# Side-chain changes in a nanobody against a response regulator receiver protein

The target is a response regulator receiver protein from Cyanophyceae, and the sequence here may be a single domain of it. Its binding site combines helical surfaces with neighbouring loops.

Target sequence: MSSYTNRCILVIDDEPDLCSIVKFTLERLKSWKILTAESAQAGLMQAETQQPDVILLDLSLYGEDRLTMLQSLKTNPTTQSIPVILFTATDPSDDSLGFDPSEFVGVILKPFNVLQLGEQIIEQLGW

The starting binder, a 121-residue nanobody (VHH): QVQLVETGGGLVQPGGSLRLSCTASGFTSDNGVDNWVRQAPGKGLEWLSSISLRSGSITYADSVKGRFTISRDNAKNTLYLQMNSLQPDDTAVYFCARTVFTRSPYPIDYWGQGTQVTVSS

Co-folded model of the target and the binder:
């Protein structure tokens, strides 16, 4: 029995159509609960109140919100243990982007195969 | 008017083999991924395997690794799934699906109508 059944995923991405297709697909393919947030503020609130098993965090949010968001998640005792997978068009291993690699557990590059997304999440988390 | 058409399903005995085909037509982009997905009776969809249209990079679900082999004939724009060592719990409708990468932030999926595979003693 895999440990990945009945999981709750929070997707933080300011593109509503992306949130919708990810939610629809993962709910159908994995029967996971998918929460979506279209802003950093909504994402932080849902992470704290809903306690998802993983956060998919979009790096294409503008300004400092993406760095502040990750830092806020990892300094808040209520959310700091929630694993974060970055959801990005750009490889975050580029040090000029300012990401601390200890603050996330994996990366999903855009464009992505939405039909395989659940398997990528399972692999990166060891579920 | 894009189209994906699956063929090759049928009835097979446990331990048997089948090869599914999926012919694509009308697509203008080769930037994407072909997939096999199945739906067993009364169950949700299960992703099985993918192959990149450009690079040929292949991935498999653990449930089928070692038994199923995905491949493509690019000249015929045809996707294949060779299924070996079939068991009754492989009984399902098998779909091919193409995920096309666009300039938008999300991919677009296209689906075939599916082909029935029944594994029965």
């Amino acid at each position: 029995m895999s440990s990945y059944t009945n999981r709750c995923i929070l997707v933080i991405d300011d593109e509503p159509d992306l949130c919708s297709i990810v939610k629809f697909t993962l709910e159908r393919l994995k029967s996971w609960k998918i929460l979506t947030a279209e802003s950093a503020q909504a994402g932080l609130m849902q992470a704290e109140t809903q306690q998802p098993d993983v956060i998919l965090l979009d790096l294409s949010l503008y300004g400092e919100d993406r760095l502040t968001m990750l830092q806020s998640l990892k300094t808040n005792p209520t959310t700091q243990s929630i694993p974060v997978i970055l959801f990005t068009a750009t490889d975050p291993s580029d040090d000029s982007l300012g990401f601390d690699p200890s603050e996330f557990v994996g990366v999903i590059l855009k464009p992505f195969n939405v039909l395989q997304l659940g398997e990528q999440i399972i692999e990166q988390l060891g579920w | 008017q894009v189209q994906l058409v699956e063929t090759g399903g049928g009835l097979v005995q446990p331990g048997g083999s089948l090869r599914l085909s999926c012919t694509a037509s009308g697509f203008t982009s080769d930037n994407g991924v072909d997939n096999w997905v199945r739906q067993a009776p009364g169950k949700g969809l299960e992703w099985l395997s993918s192959i990149s249209l450009r690079s040929g990079s292949i991935t498999y679900a653990d449930s089928v690794k070692g038994r199923f082999t995905i491949s493509r004939d690019n000249a015929k724009n045809t996707l294949y799934l060779q299924m070996n060592s079939l068991q009754p719990d492989d009984t399902a409708v098998y779909f091919c699906a193409r995920t096309v990468f666009t300039r938008s932030p999300y991919p677009i999926d296209y689906w075939g109508q599916g082909t029935q595979v029944t594994v029965s003693s």

All structures and binding effects described here are computed predictions, and none is measured. Numbering runs sequentially along each chain and follows no antibody scheme.

The site centres on target loop residues P111, F112 and N113 and the helix beginning at V114. In the starting design, binder N35, S50 and T99 hydrogen-bond to target N113, while binder W47 and W111 rest against target L115. A second stretch of the target, from E15 to L29, meets the binder's CDR3 and framework.

Each variant is built on the template, the best design so far, and compared with it.

## A to L at position 97

Changing A to L at position 97, in CDR3, is predicted to weaken binding. Binder A97 only grazes target L115, and the variant cannot be placed reliably on the target. There may be too little room for leucine.

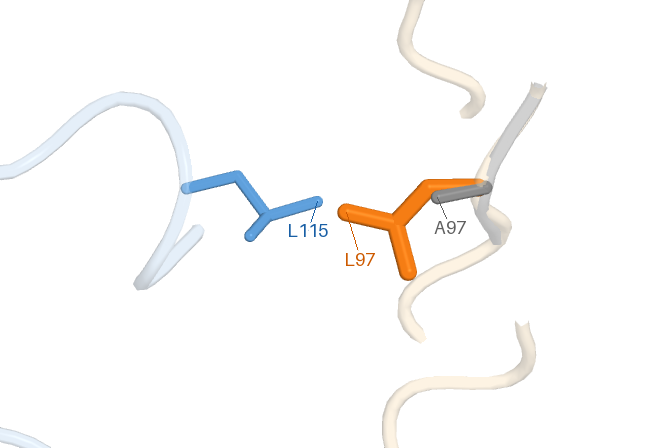
A to L at position 97, overlaid on the template's pose near target L115, with the old side chain gray, the new one orange and the target blue. The close-ups each come from a single predicted structure, whose polar contacts are dashed; a bond that most other predictions lack is treated as absent in the text.

## N to V at position 35

N to V at position 35, in CDR1, is expected to hurt. Binder N35 hydrogen-bonds to target N113 and lies against target L115. Valine's side chain cannot make that bond, a plausible cause, although the variant's pose is uncertain.

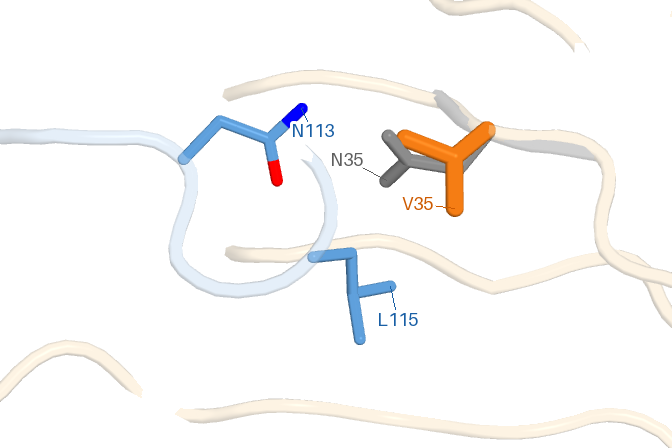
N to V at position 35, overlaid on the template's pose beside target N113 and L115.

## A to G at position 97 and P to D at position 107

With A to G at position 97 and P to D at position 107, the modelled interface deteriorates. Binder A97 has little target contact, whereas P107 sits against target F112 and V114. Aspartate would bring charge to this nonpolar patch, and both changes could loosen CDR3. No dependable pose emerges, and neither change can be blamed alone.

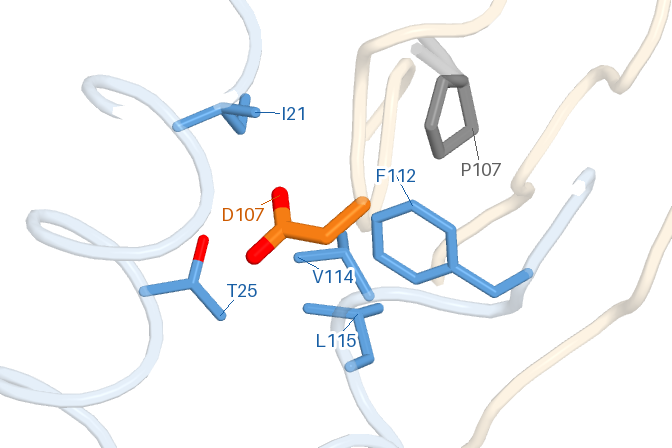
P to D at position 107, overlaid on the template's pose with target I21, T25, F112, V114 and L115.

## N to M at position 35

The variant with N to M at position 35 is predicted to bind more weakly. Its placement is unresolved. Methionine could in principle cover target L115, but it lacks the amide that binder N35 offers to target N113.

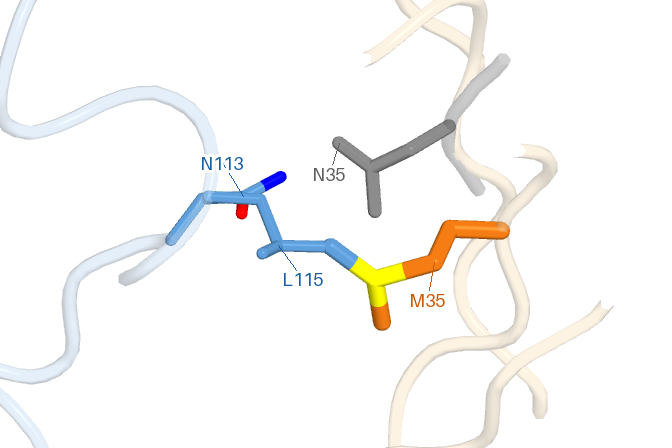
N to M at position 35, with target N113 and L115.

## N to Q at position 35

Changing N to Q at position 35 is expected to hurt, and gives no trustworthy pose. Glutamine keeps the amide but holds it one carbon farther out. Together, the valine, methionine and glutamine results suggest that the bond to target N113 needs both asparagine's polarity and its reach.

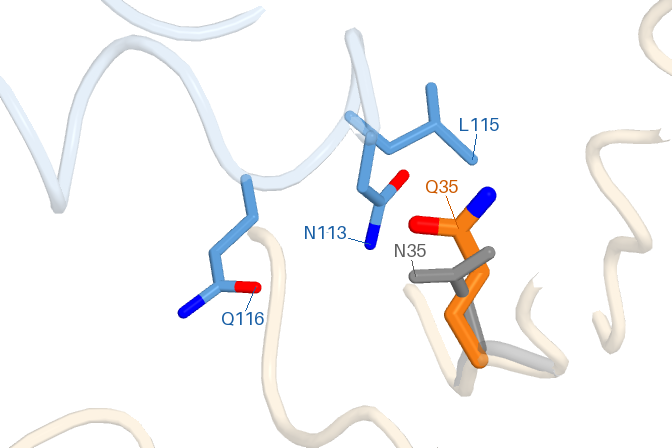
N to Q at position 35, overlaid on the template's pose near target N113, L115 and Q116.

## V to L at position 33 and Y to K at position 106

Combining V to L at position 33 with Y to K at position 106 weakens predicted binding. In the template, binder V33 touches target N113, and binder Y106 covers target D17 and L18. Lysine might seem suited to D17, but it gives up the ring's broad packing surface. The new contacts are uncertain, and the two effects cannot be separated.

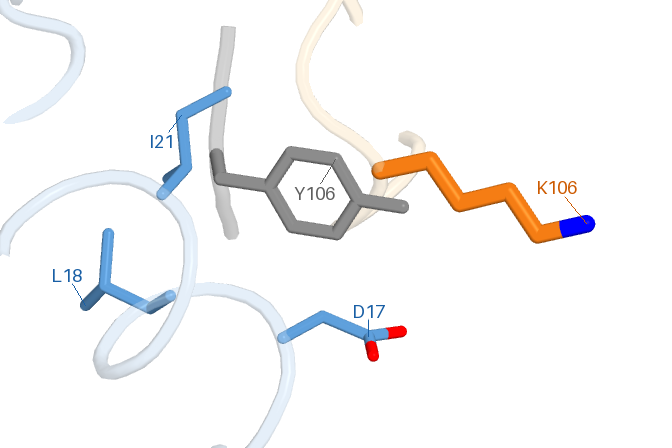
Y to K at position 106, overlaid on the template's pose with target D17, L18 and I21.

## P to G at position 105 and D to E at position 109

With P to G at position 105 and D to E at position 109, the modelled interface improves. Binder P105 lies against target E15, while G105 only brushes target P111. Binder D109 scarcely reaches target V114 and L115, but the longer E109 packs against both, meets target I21 and hydrogen-bonds to target T25. Extra reach may explain the gain, though glycine's flexibility could contribute. Both changes enter the template.

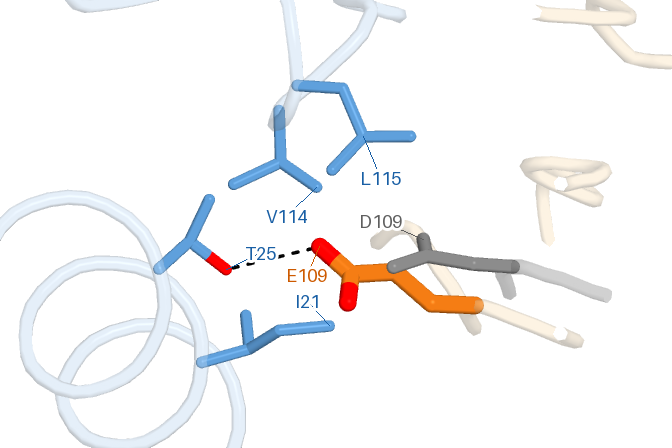
D to E at position 109, with target I21, T25, V114 and L115.

## S to D at position 52

S to D at position 52, in CDR2, is expected to help and is carried forward. Neither residue keeps a steady contact with the target, so the contacts do not explain the gain.

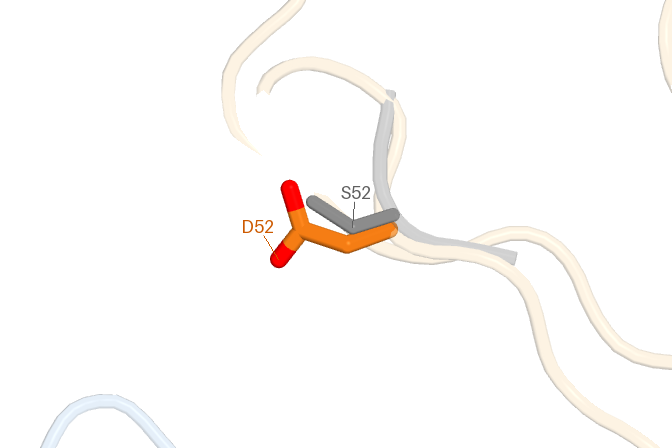
S to D at position 52, with no target residue close enough to draw.

## T to R at position 99

The variant with T to R at position 99, in CDR3, is predicted to bind far more weakly. Binder T99 hydrogen-bonds to target N113, and with arginine no reliable pose is found. A long, charged side chain probably cannot fit where the compact threonine sits.

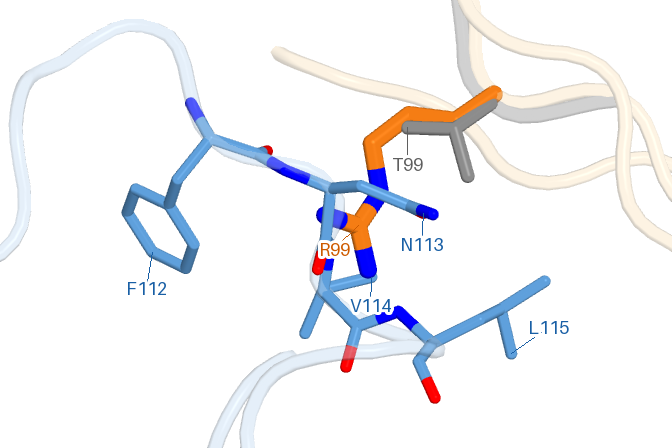
T to R at position 99, overlaid on the template's pose with target F112, N113, V114 and L115.

## V to I at position 33 and F to Y at position 101

With V to I at position 33 and F to Y at position 101, the modelled interface deteriorates. Binder I33 still touches target N113. Binder Y101 retains the ring's packing against target P111 and F112 and adds a hydrogen bond to the F112 backbone, but binder T99 loses its bond to target N113. One or both changes may shift CDR3, showing why a new bond must be judged alongside its neighbours.

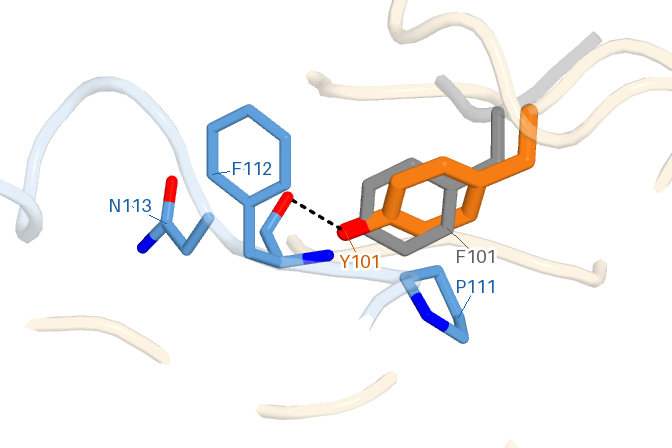
F to Y at position 101, with target P111, F112 and N113.

## E to L at position 109

The variant with E to L at position 109 is predicted to bind more tightly and becomes the template. Binder L109 keeps the contact with target L115 but gives up those with I21, V114 and T25, including the hydrogen bond. Meanwhile, binder T99 gains packing against target N113. Leucine may avoid the cost of partly burying a charge among nonpolar residues, which would suggest that glutamate's reach matters more than its acid group.

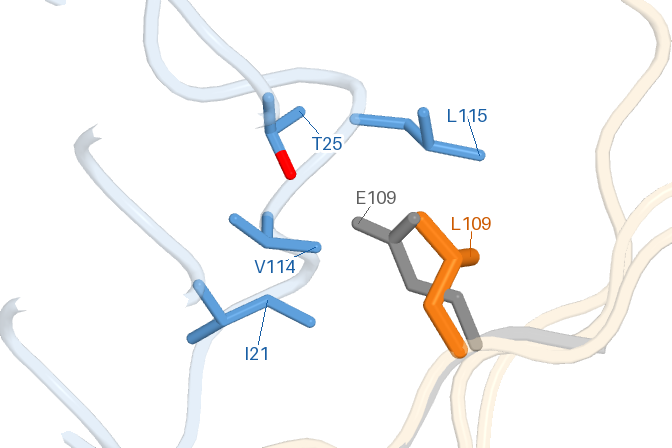
E to L at position 109, with target I21, T25, V114 and L115.

## V to I at position 33 and G to L at position 105

Pairing V to I at position 33 with G to L at position 105 leaves predicted binding about the same. Binder I33 meets target N113 as valine does, and binder L105 rests against target P111, which glycine hardly reaches. The added packing brings no net benefit in this pair, and the template stays.

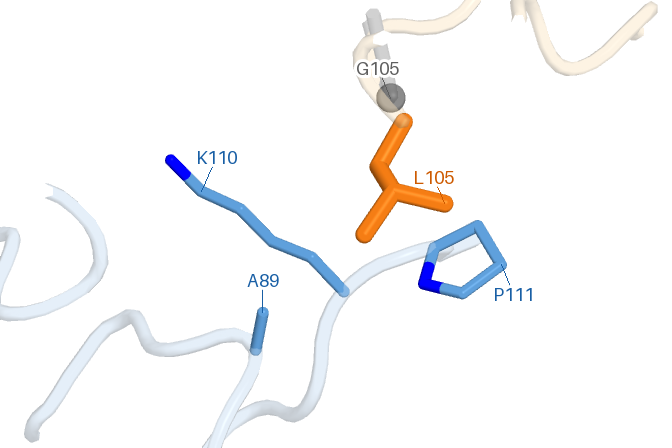
G to L at position 105, with target A89, K110 and P111.

## T to V at position 99

T to V at position 99 is expected to be roughly neutral. Binder T99 bonds to and packs against target N113, whereas the similarly shaped V99 leans on target L115. Nonpolar packing may offset the lost bond. Given the arginine result, size seems more important here than the hydroxyl. The template keeps T99.

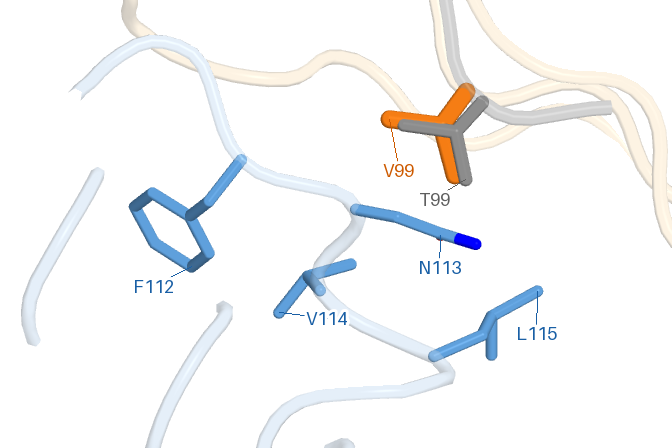
T to V at position 99, with target F112, N113, V114 and L115.

## V to R at position 33

Changing V to R at position 33, in CDR1, is expected to hurt. Binder R33 maintains contact with target N113 and adds a hydrogen bond to target Q116, but binder S50 loses its bond to N113. The larger side chain may disturb the arrangement around that target residue.

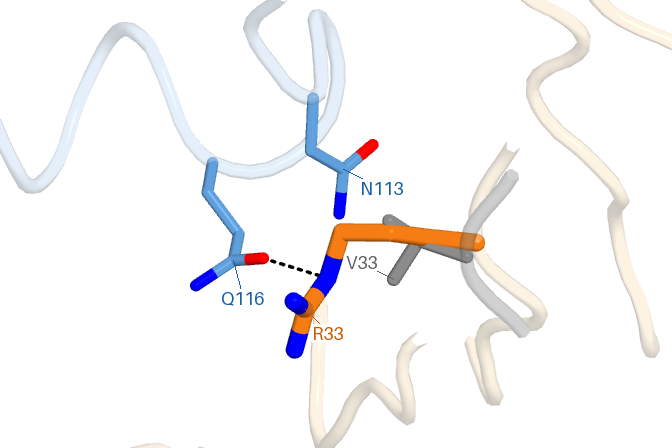
V to R at position 33, with target N113 and Q116.

## S to V at position 50 and F to R at position 101

With S to V at position 50 and F to R at position 101, the modelled interface deteriorates sharply, leaving no credible pose. Valine lacks the hydroxyl with which binder S50 bonds to target N113 and Q116. Arginine replaces the aromatic ring against target P111 and F112 with a flexible, charged chain. Either loss, or both, could be responsible.

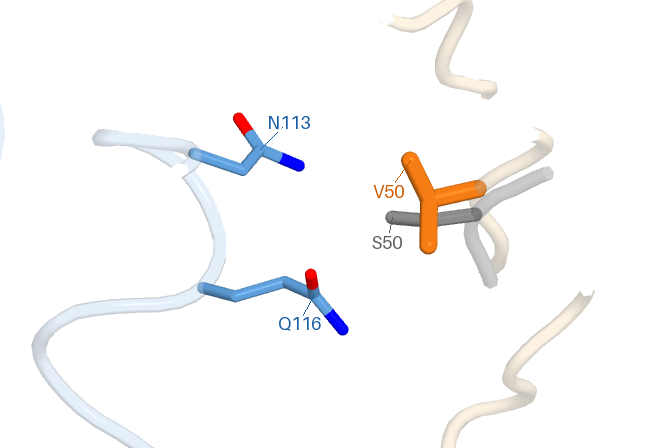
S to V at position 50, with target N113 and Q116.

## The final design

The best design overall: QVQLVETGGGLVQPGGSLRLSCTASGFTSDNGVDNWVRQAPGKGLEWLSSIDLRSGSITYADSVKGRFTISRDNAKNTLYLQMNSLQPDDTAVYFCARTVFTRSGYPILYWGQGTQVTVSS

It carries S to D at position 52, P to G at position 105 and D to L at position 109, the last by way of E. It is predicted to bind far more tightly than the start, and its interface is modelled with confidence.

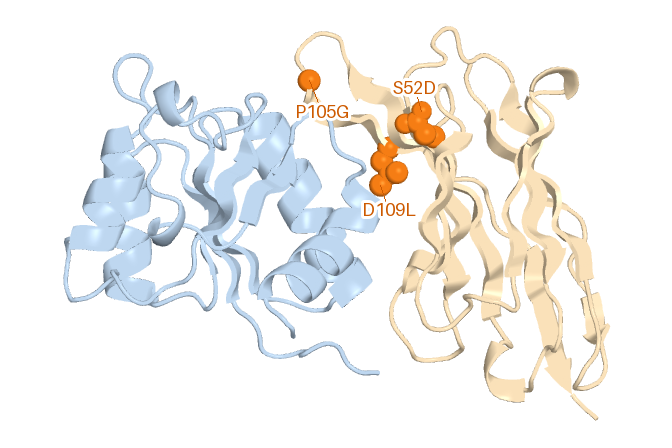
The final complex, with the target pale blue, the binder pale orange and the side chains that differ from the start as orange spheres.

## What this target wants from a binder

The predictions favor compact side chains around target N113. Binder N35 is preferred over every replacement tried, and S50 and T59 extend the hydrogen bonding to target Q116. Position 99 accepts threonine or valine, and valine suits position 33.

Around this polar centre, the favored surface is largely nonpolar. Binder W47, L109 and W111 gather on target L115, and binder L45 meets target R28 and L29, although the framework positions are untested. In CDR3, F101 covers target P111 and F112, Y106 covers target E15, D17 and L18, and P107 sits against target I21, F112 and V114. Binder D52 is favored for reasons the contacts leave open, while G105 is supported only as part of a pair.

The predictions argue against arginine at binder positions 33 and 99 and, less certainly because those changes come in pairs, against charge at 101, 106 and 107. They also discourage gaining a hydrogen bond elsewhere at the expense of one to target N113.